Fitting a nanobody to a Sphingobacteriales response regulator

How can a binder cover an oily patch that has negative charges in and around it? This site, on a response regulator transcription factor from Sphingobacteriales, is largely helical and mixes aliphatic and aromatic side chains with glutamates and aspartates. Burying the former generally pays, while burying the latter without a polar partner is costly.

Target sequence: MVKRILIIEDDPGILELLYFIFETEGYKVDGFLKGKSAADITLLKPDLIILDIRIEGFAQTGDQICADLKAIIPPYNTPVLLLSAEKNLSQLAAACFSDSFLAKPFDLNTLLKRVSELAA

Starting nanobody sequence: EVQLVESGGGVVQPGGSLRLSCAASGSISSRHVMAWYRQAPGKQRELVALISSSGDALSADSVKGRFTISRVNAKDTVYLQMNSLRPEDTALYYCYMRDFLRRSTPHYWGQGTLVTVSS

Here is the predicted structure of the unmutated complex.
Amino acid sequence: MVKRILIIEDDPGILELLYFIFETEGYKVDGFLKGKSAADITLLKPDLIILDIRIEGFAQTGDQICADLKAIIPPYNTPVLLLSAEKNLSQLAAACFSDSFLAKPFDLNTLLKRVSELAA
Amino acid sequence: EVQLVESGGGVVQPGGSLRLSCAASGSISSRHVMAWYRQAPGKQRELVALISSSGDALSADSVKGRFTISRVNAKDTVYLQMNSLRPEDTALYYCYMRDFLRRSTPHYWGQGTLVTVSS
């Protein structure tokens, strides 16, 4: 069964790289340049969610979207990885209960390992 | 159709530098990834570096800090600057492109350029 990764990343160059990386590894990617609410994300039924924290033109940051996903009742179990250049990324990840985080610029092997463990 | 032509390979001493070029021609989409791969004798082809159409770049761990991929936006040309070369960098280096604007995303490969690092 092909695992699906949903990505919200407003930098089109980074999104192009992420598509290449994950599709080469056999994932199906649903990538978006614009933000999506937690409700909209759940309708797409991803196996893993990757969020940038700053999302140009959207009312919520990625950590706020993550917090909303983690507050869903009954519990929504799809893992969330924050991928961001924010200096306080670890604190934001802890506050929103993300399953993992990775700083930009990221290491290719670290990204792939983190994603494979989360999507398992 | 897209055609990729590599150049810049050659023989160099350990610690030396080379700059590889890949010129892309044909029907190049506005959204694509270009990459360098290499294959050493008896080994599997491995990713070396990739670059987006807008210039965002990433290098593999094995070459991080030594190799830099770059592009000139107006020329559809990517470069691989290889510094501090080691004997283990000896390989056939391939240019690669993936077009993301088509439903069936085509893959394009160059013929390769040989890099030999020998004492």

All structures and changes in binding described here are computed, not measured. Residues are numbered sequentially along each chain, not by an antibody scheme. Each mutant is made from, and compared with, the working design, meaning the best one so far.

1. Binder H32, in CDR1, only grazes target E16. Is binding to the target enhanced by the H32N mutant? Prediction: Yes, enhanced. The smaller asparagine grazes E16 just as histidine does, so the contacts do not explain the gain. H32N enters the working design.

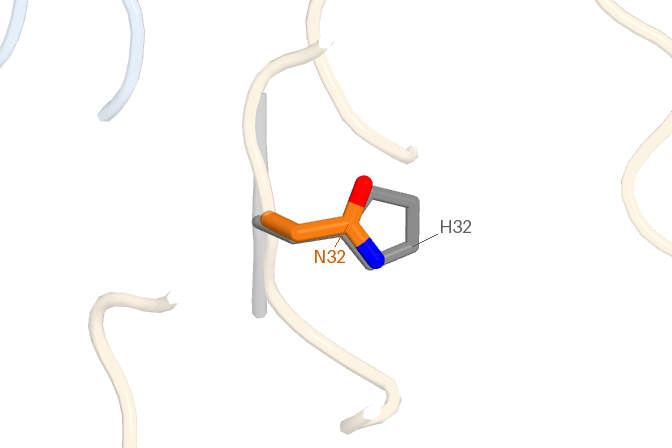
H32N has no target residue near enough to draw; in these close-ups the old side chain is gray, the new one orange and target residues blue. Throughout, dashed lines are the polar contacts of just the one model drawn; the text counts only contacts that most of the models share.

2. Binder L50, in CDR2, rests against target L17 and F20. Would L50Q make the binder better? Prediction: Probably not; it looks far worse. The mutant has no reliable modelled pose. A polar amide is likely a poor substitute for leucine against two hydrophobic side chains, and L50 stays.

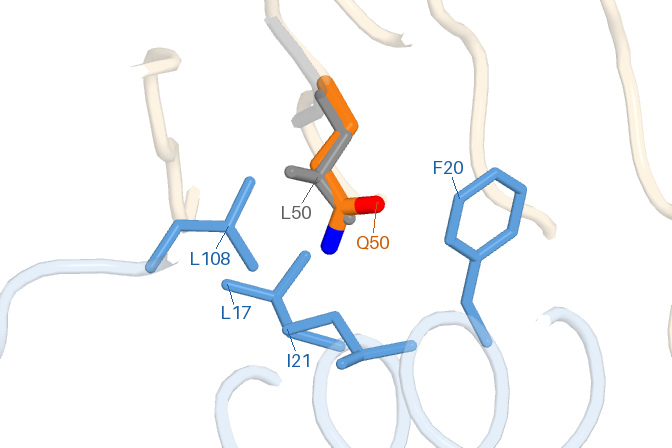
L50Q, laid onto the earlier design's pose, with target L17, F20, I21 and L108.

3. Binder S52, in CDR2, nestles against target G13, E16 and L17, while binder Y96, in CDR3, leans on target F20. True or false: S52T with Y96L makes the nanobody a weaker binder in the model. Prediction: True, it becomes much weaker. No convincing complex emerges. Threonine's extra methyl may crowd the helix, or leucine may cover F20 less well than a ring, but the two effects cannot be separated. Neither mutation is kept.

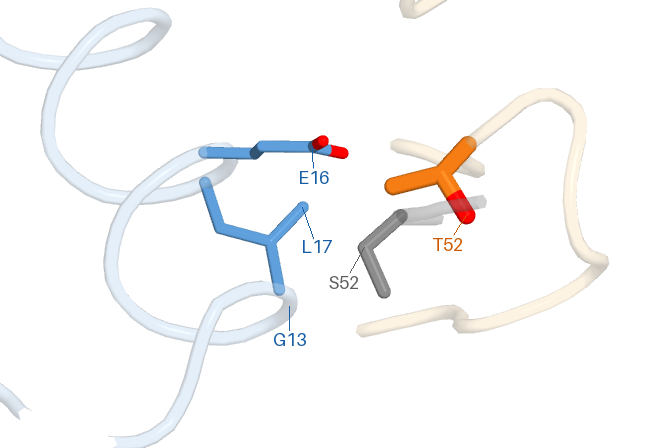
S52T with target G13, E16 and L17.

4. In CDR2, binder S52 meets target G13, E16 and L17, and binder D56 touches target G13 and I14 near the like charge of D11. Should S52D with D56E be avoided? Prediction: Yes, binding drops sharply. The mutant cannot be placed with confidence and is discarded. It plausibly adds a carboxylate beside target E16 while retaining one near D11, though neither mutation can be blamed individually.

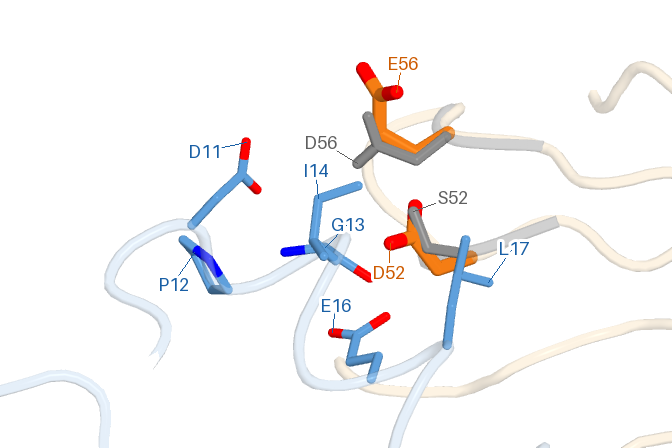
S52D and D56E, laid onto the earlier design's pose, with target D11, P12, G13, I14, E16 and L17.

5. Binder S54, in CDR2, just brushes target G13. Binder R98, in CDR3, lies against target F20 and E23 and forms a salt bridge with E23. Is the S54Y and R98F mutant expected to bind the target worse? Prediction: No, better. Y54 spreads over target P12, G13 and E16, and F98 keeps contact with F20. The salt bridge disappears, as does a hydrogen bond from binder D61 to target N109. Added aromatic packing seems to outweigh these losses, although each mutation's share is unknown. Both join the working design.

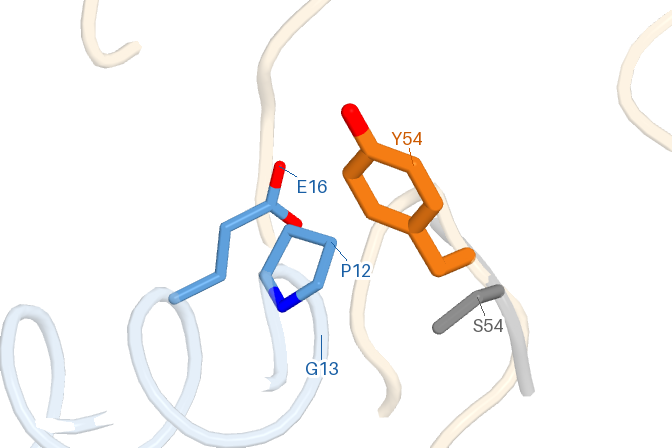
S54Y with target P12, G13 and E16.

6. Binder S53, in CDR2, hydrogen-bonds to target E16 through both backbone and side chain, and binder F100, in CDR3, sits against target E16 and Y19. True or false: S53N with F100S would boost the binder's computed affinity. Prediction: False; affinity falls steeply. The model finds no dependable pose. Disturbed hydrogen bonds, the missing ring or both could be responsible, and the pair is dropped.

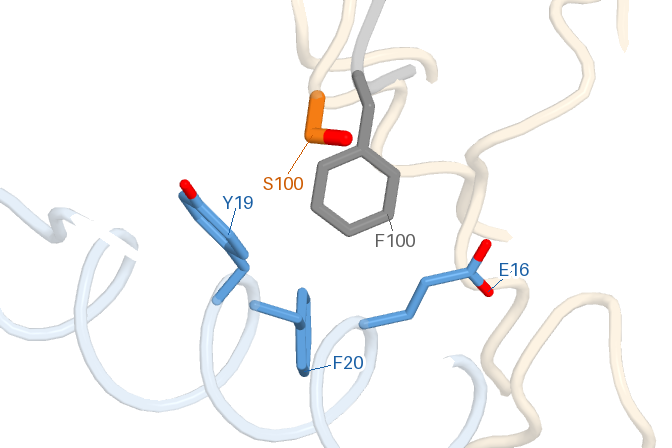
F100S with target E16, Y19 and F20.

7. Binder P106, in CDR3, makes no lasting contact with the target. Is binding enhanced by the P106A mutant? Prediction: Yes, enhanced. Alanine makes no lasting contact either. Removing proline's backbone constraint might let the loop settle more comfortably, but the contacts offer no evidence for this. P106A is carried forward.

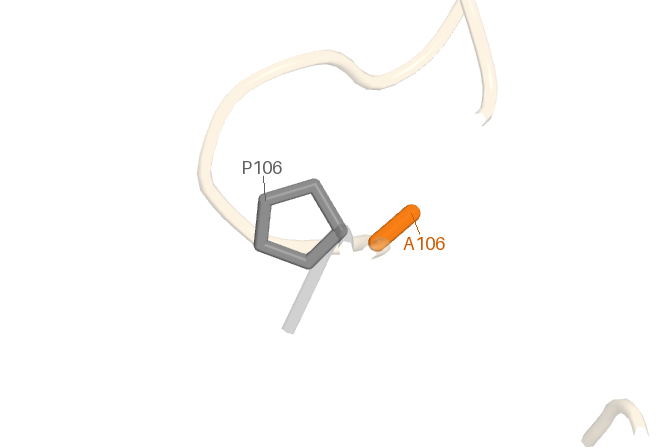
P106A, with no target residue close enough to be drawn.

8. Binder S104, in CDR3, skims target E23. Would S104G make the binder better? Prediction: Probably not; it looks unchanged. Glycine keeps the same marginal contact, which suggests that the serine side chain contributes little. The working design retains S104.

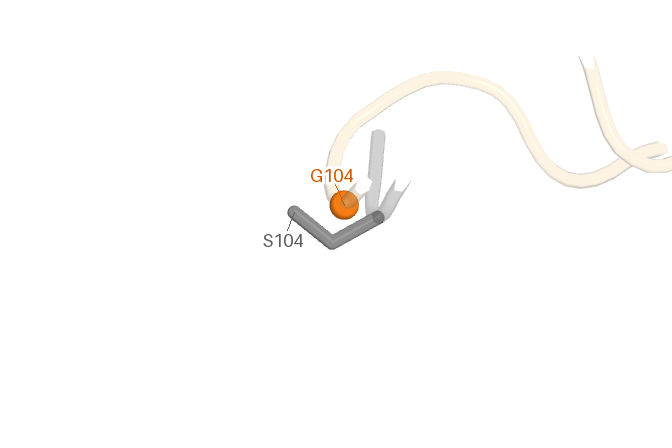
S104G, with no target residue within drawing range.

9. The ring of binder F100 lies against target E16 and Y19. True or false: F100D makes the nanobody a weaker binder in the model. Prediction: True, it becomes weaker. D100 still touches E16 but loses Y19, and binder R31 stops packing against E16. Trading an aromatic contact for a negative charge beside a glutamate is the likely cost, so F100 stays.

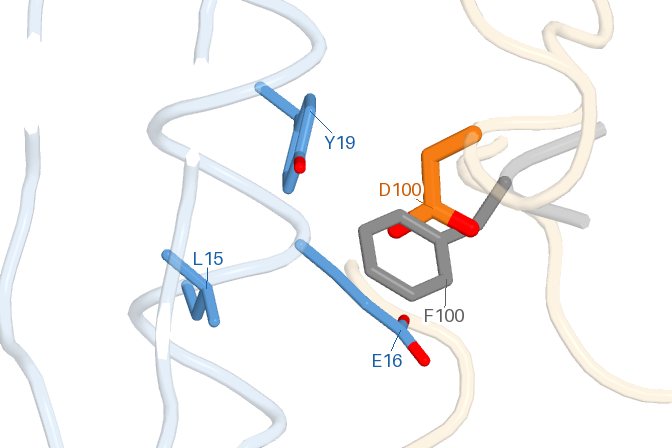
F100D with target L15, E16 and Y19.

10. Binder D56 touches target G13, I14 and L17, with its charge close to that of target D11. Should D56Q be avoided? Prediction: Not necessarily; it is about neutral. Q56 removes the repulsion and hydrogen-bonds to D11 and the backbone of I14, but of the earlier packing it keeps only G13. Gains and losses may cancel, and the working design keeps D56.

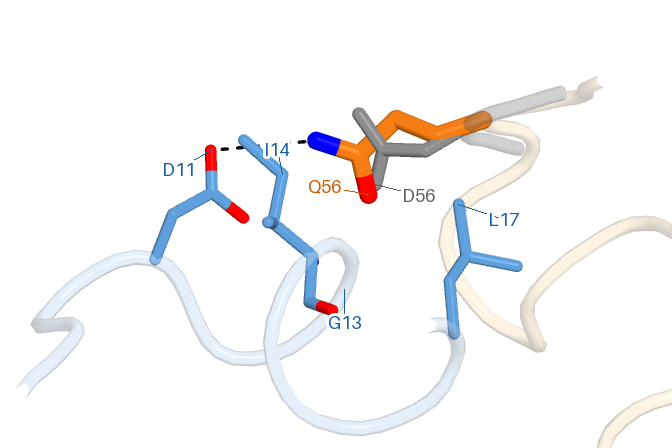
D56Q with target D11, G13, I14 and L17.

11. Binder S52 fits against target G13, E16 and L17. Is the S52A mutant expected to bind the target worse? Prediction: Yes, far worse. Alanine touches the same three residues, and the only contact lost is between binder D56 and target I14, which hardly explains so large a drop. The serine hydroxyl may help shape CDR2. If the space is also tight and near negative charge, that would fit the threonine and aspartate mutants too, though each carries a second mutation. S52 stays.

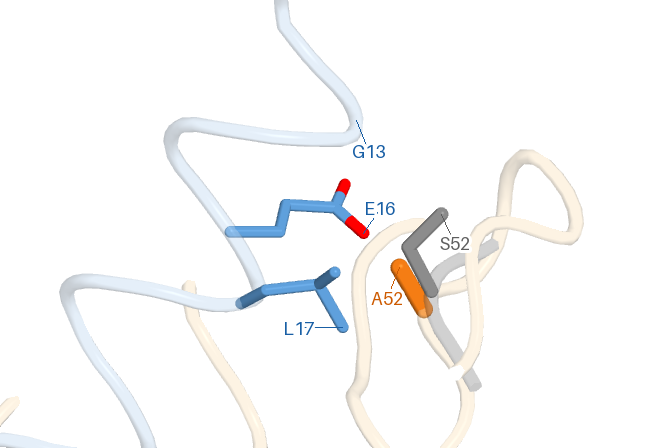
S52A with target G13, E16 and L17.

12. Binder A57, in CDR2, is at the very edge of contact with target L17, and binder R103, in CDR3, rests on target Y19. True or false: A57S with R103Y would boost the binder's computed affinity. Prediction: True, affinity goes up. S57 remains marginal, and Y103 has no persistent target contact. Elsewhere, binder Y96 gains target T24 and binder F98 gains target E23, while binder R31 loses its packing on target E16. The benefit may be indirect, through a reseated CDR3, and cannot be assigned to either mutation. Both enter the working design.

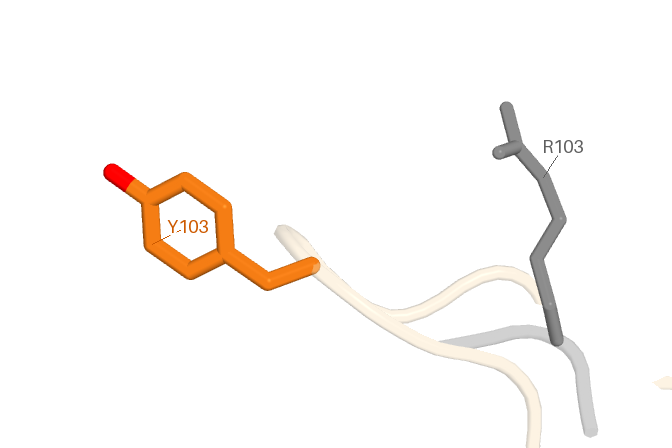
R103Y, with the old binder laid onto the new pose and no target residue near enough to draw.

13. Binder Y54 covers target P12, G13 and E16. Is binding enhanced by the Y54V mutant? Prediction: No, diminished. Valine only brushes G13, much as the original serine does. It is probably too short to span this stretch of helix, and Y54 is retained.

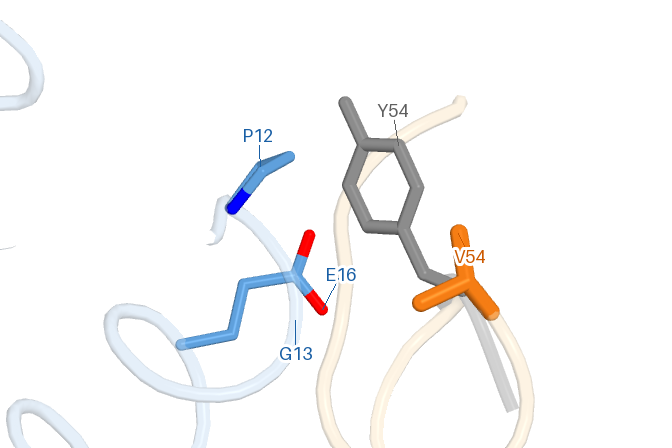
Y54V with target P12, G13 and E16.

14. Isoleucine offers a somewhat longer side chain in place of binder Y54, which lies over target P12, G13 and E16. Would Y54I make the binder better? Prediction: Probably not; it looks worse. I54 packs against G13 alone, and binder Y96 loses target T24. Together with the valine result, this suggests that the ring's reach and flat face matter more than hydrophobicity alone. Y54 stays.

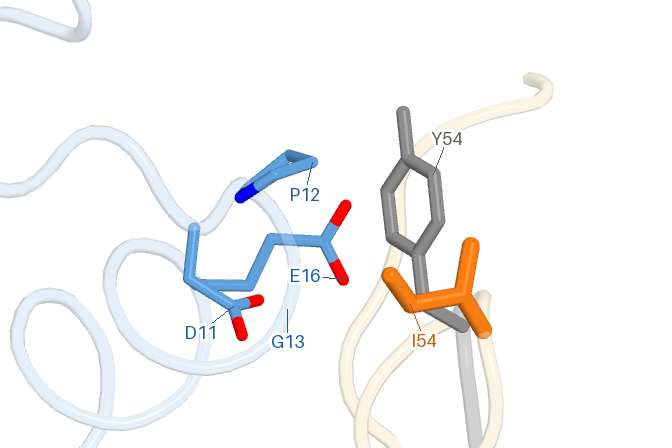
Y54I with target D11, P12, G13 and E16.

15. Binder D56 contacts target G13, I14 and L17 near D11, and binder L58, also in CDR2, contacts target L17 and F106. True or false: D56N with L58S makes the nanobody a weaker binder in the model. Prediction: True, it becomes weaker. N56 sheds the charge but loses I14. S58 gives up both of leucine's partners and touches target L108, as binder L50 now does too. Since an amide at 56 is tolerated in D56Q, lost leucine packing is the likelier cause, though L58S is not tested alone. Neither is kept.

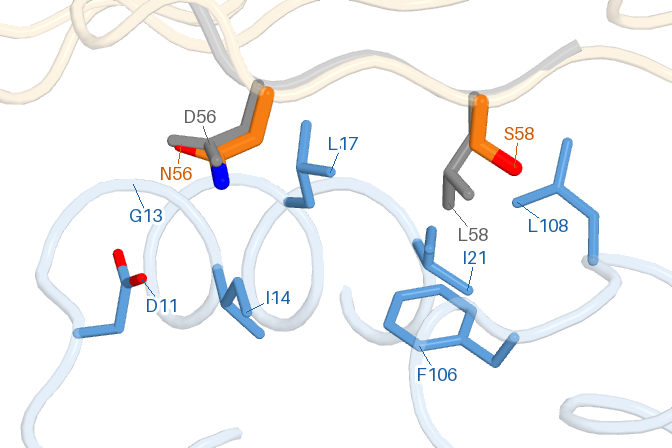
D56N and L58S with target D11, G13, I14, L17, I21, F106 and L108.

16. Neither binder S29, in CDR1, nor binder H107, in CDR3, stays in touch with the target. Should S29P with H107G be avoided? Prediction: Yes, binding drops. The new residues also lack steady contacts, and binder Y96 loses target T24. Proline and glycine both alter backbone flexibility and may shift the loops, but the contacts leave the cause unclear. The pair is set aside.

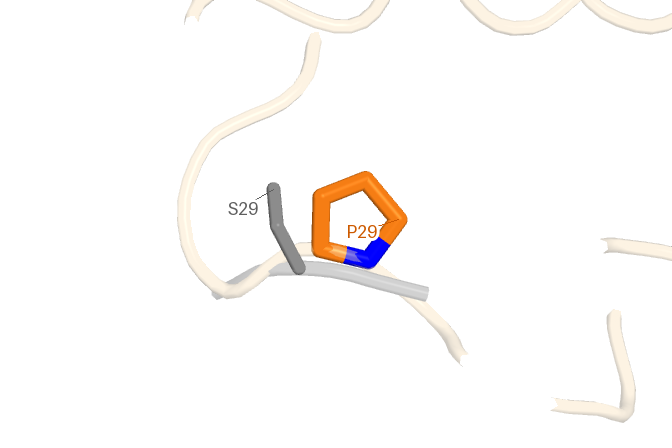
S29P, with no target residue close enough to be shown.

17. Binder S57 grazes target L17, and binder Y96 presses against target F20 and T24. Is the S57I and Y96M mutant expected to bind the target worse? Prediction: Yes, far worse. I57 still only grazes L17. M96 keeps F20 but loses T24, and a new contact between binder V33 and target L17 does not compensate. As with the Y96L pair, losing the ring may matter, but the partner mutation could also be responsible. Both are discarded.

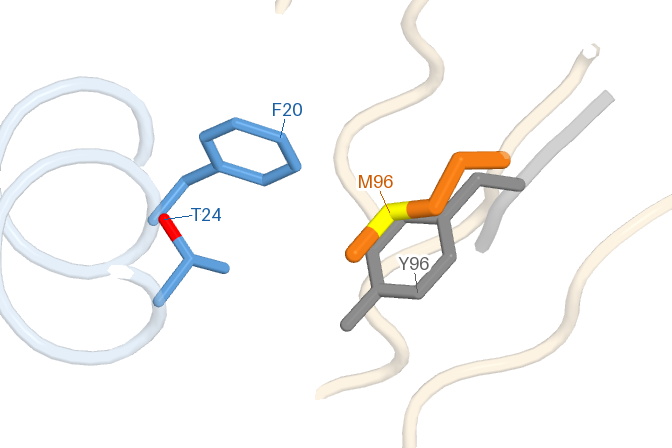
Y96M with target F20 and T24.

The best design overall is mutant 12, which carries H32N, S54Y, A57S, R98F, R103Y and P106A. It is predicted to bind far better than the starting nanobody, and its interface is modelled with confidence.

Final nanobody sequence: EVQLVESGGGVVQPGGSLRLSCAASGSISSRNVMAWYRQAPGKQRELVALISSYGDSLSADSVKGRFTISRVNAKDTVYLQMNSLRPEDTALYYCYMFDFLRYSTAHYWGQGTLVTVSS

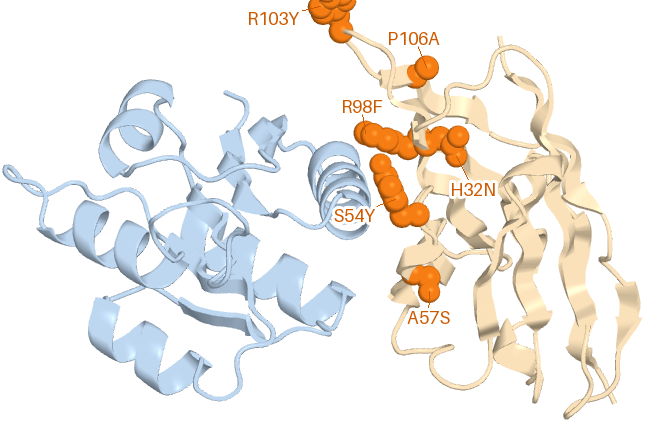
The whole final complex, with the target pale blue, the binder pale orange and the side chains that differ from the start as orange spheres.

What does this target want from a binder? The predictions favor hydrophobic cover for target L17 and F20. Binder L50 meets both, L58 bridges L17 and target F106, and binder V33, A35, Y37 and L47 help surround F20. They also favor aromatic rings along the helix: binder Y54 over target P12, G13 and E16, binder F100 against target E16 and Y19, and binder Y96 and F98 around target F20 and T24. Single mutants support the rings at 54 and 100, whereas the evidence at 58, 96 and 98 comes from paired mutations.

Among polar residues, the predictions favor serine at binder position 52, and the best design keeps binder S53 hydrogen-bonded to target E16. Binder K64 forms a salt bridge with target D107, but not every acid appears to need a partner: the salt bridge to target E23 can be traded away, and binder position 56 accepts aspartate or glutamine about equally.

The predictions argue against polar replacements for the packing leucines, added negative charge beside target E16, shorter aliphatic side chains at binder position 54, and even the loss of the hydroxyl at 52. Loop positions with little target contact, such as binder 32 and 106, can still improve predicted binding, although changes at such positions can also be neutral or costly.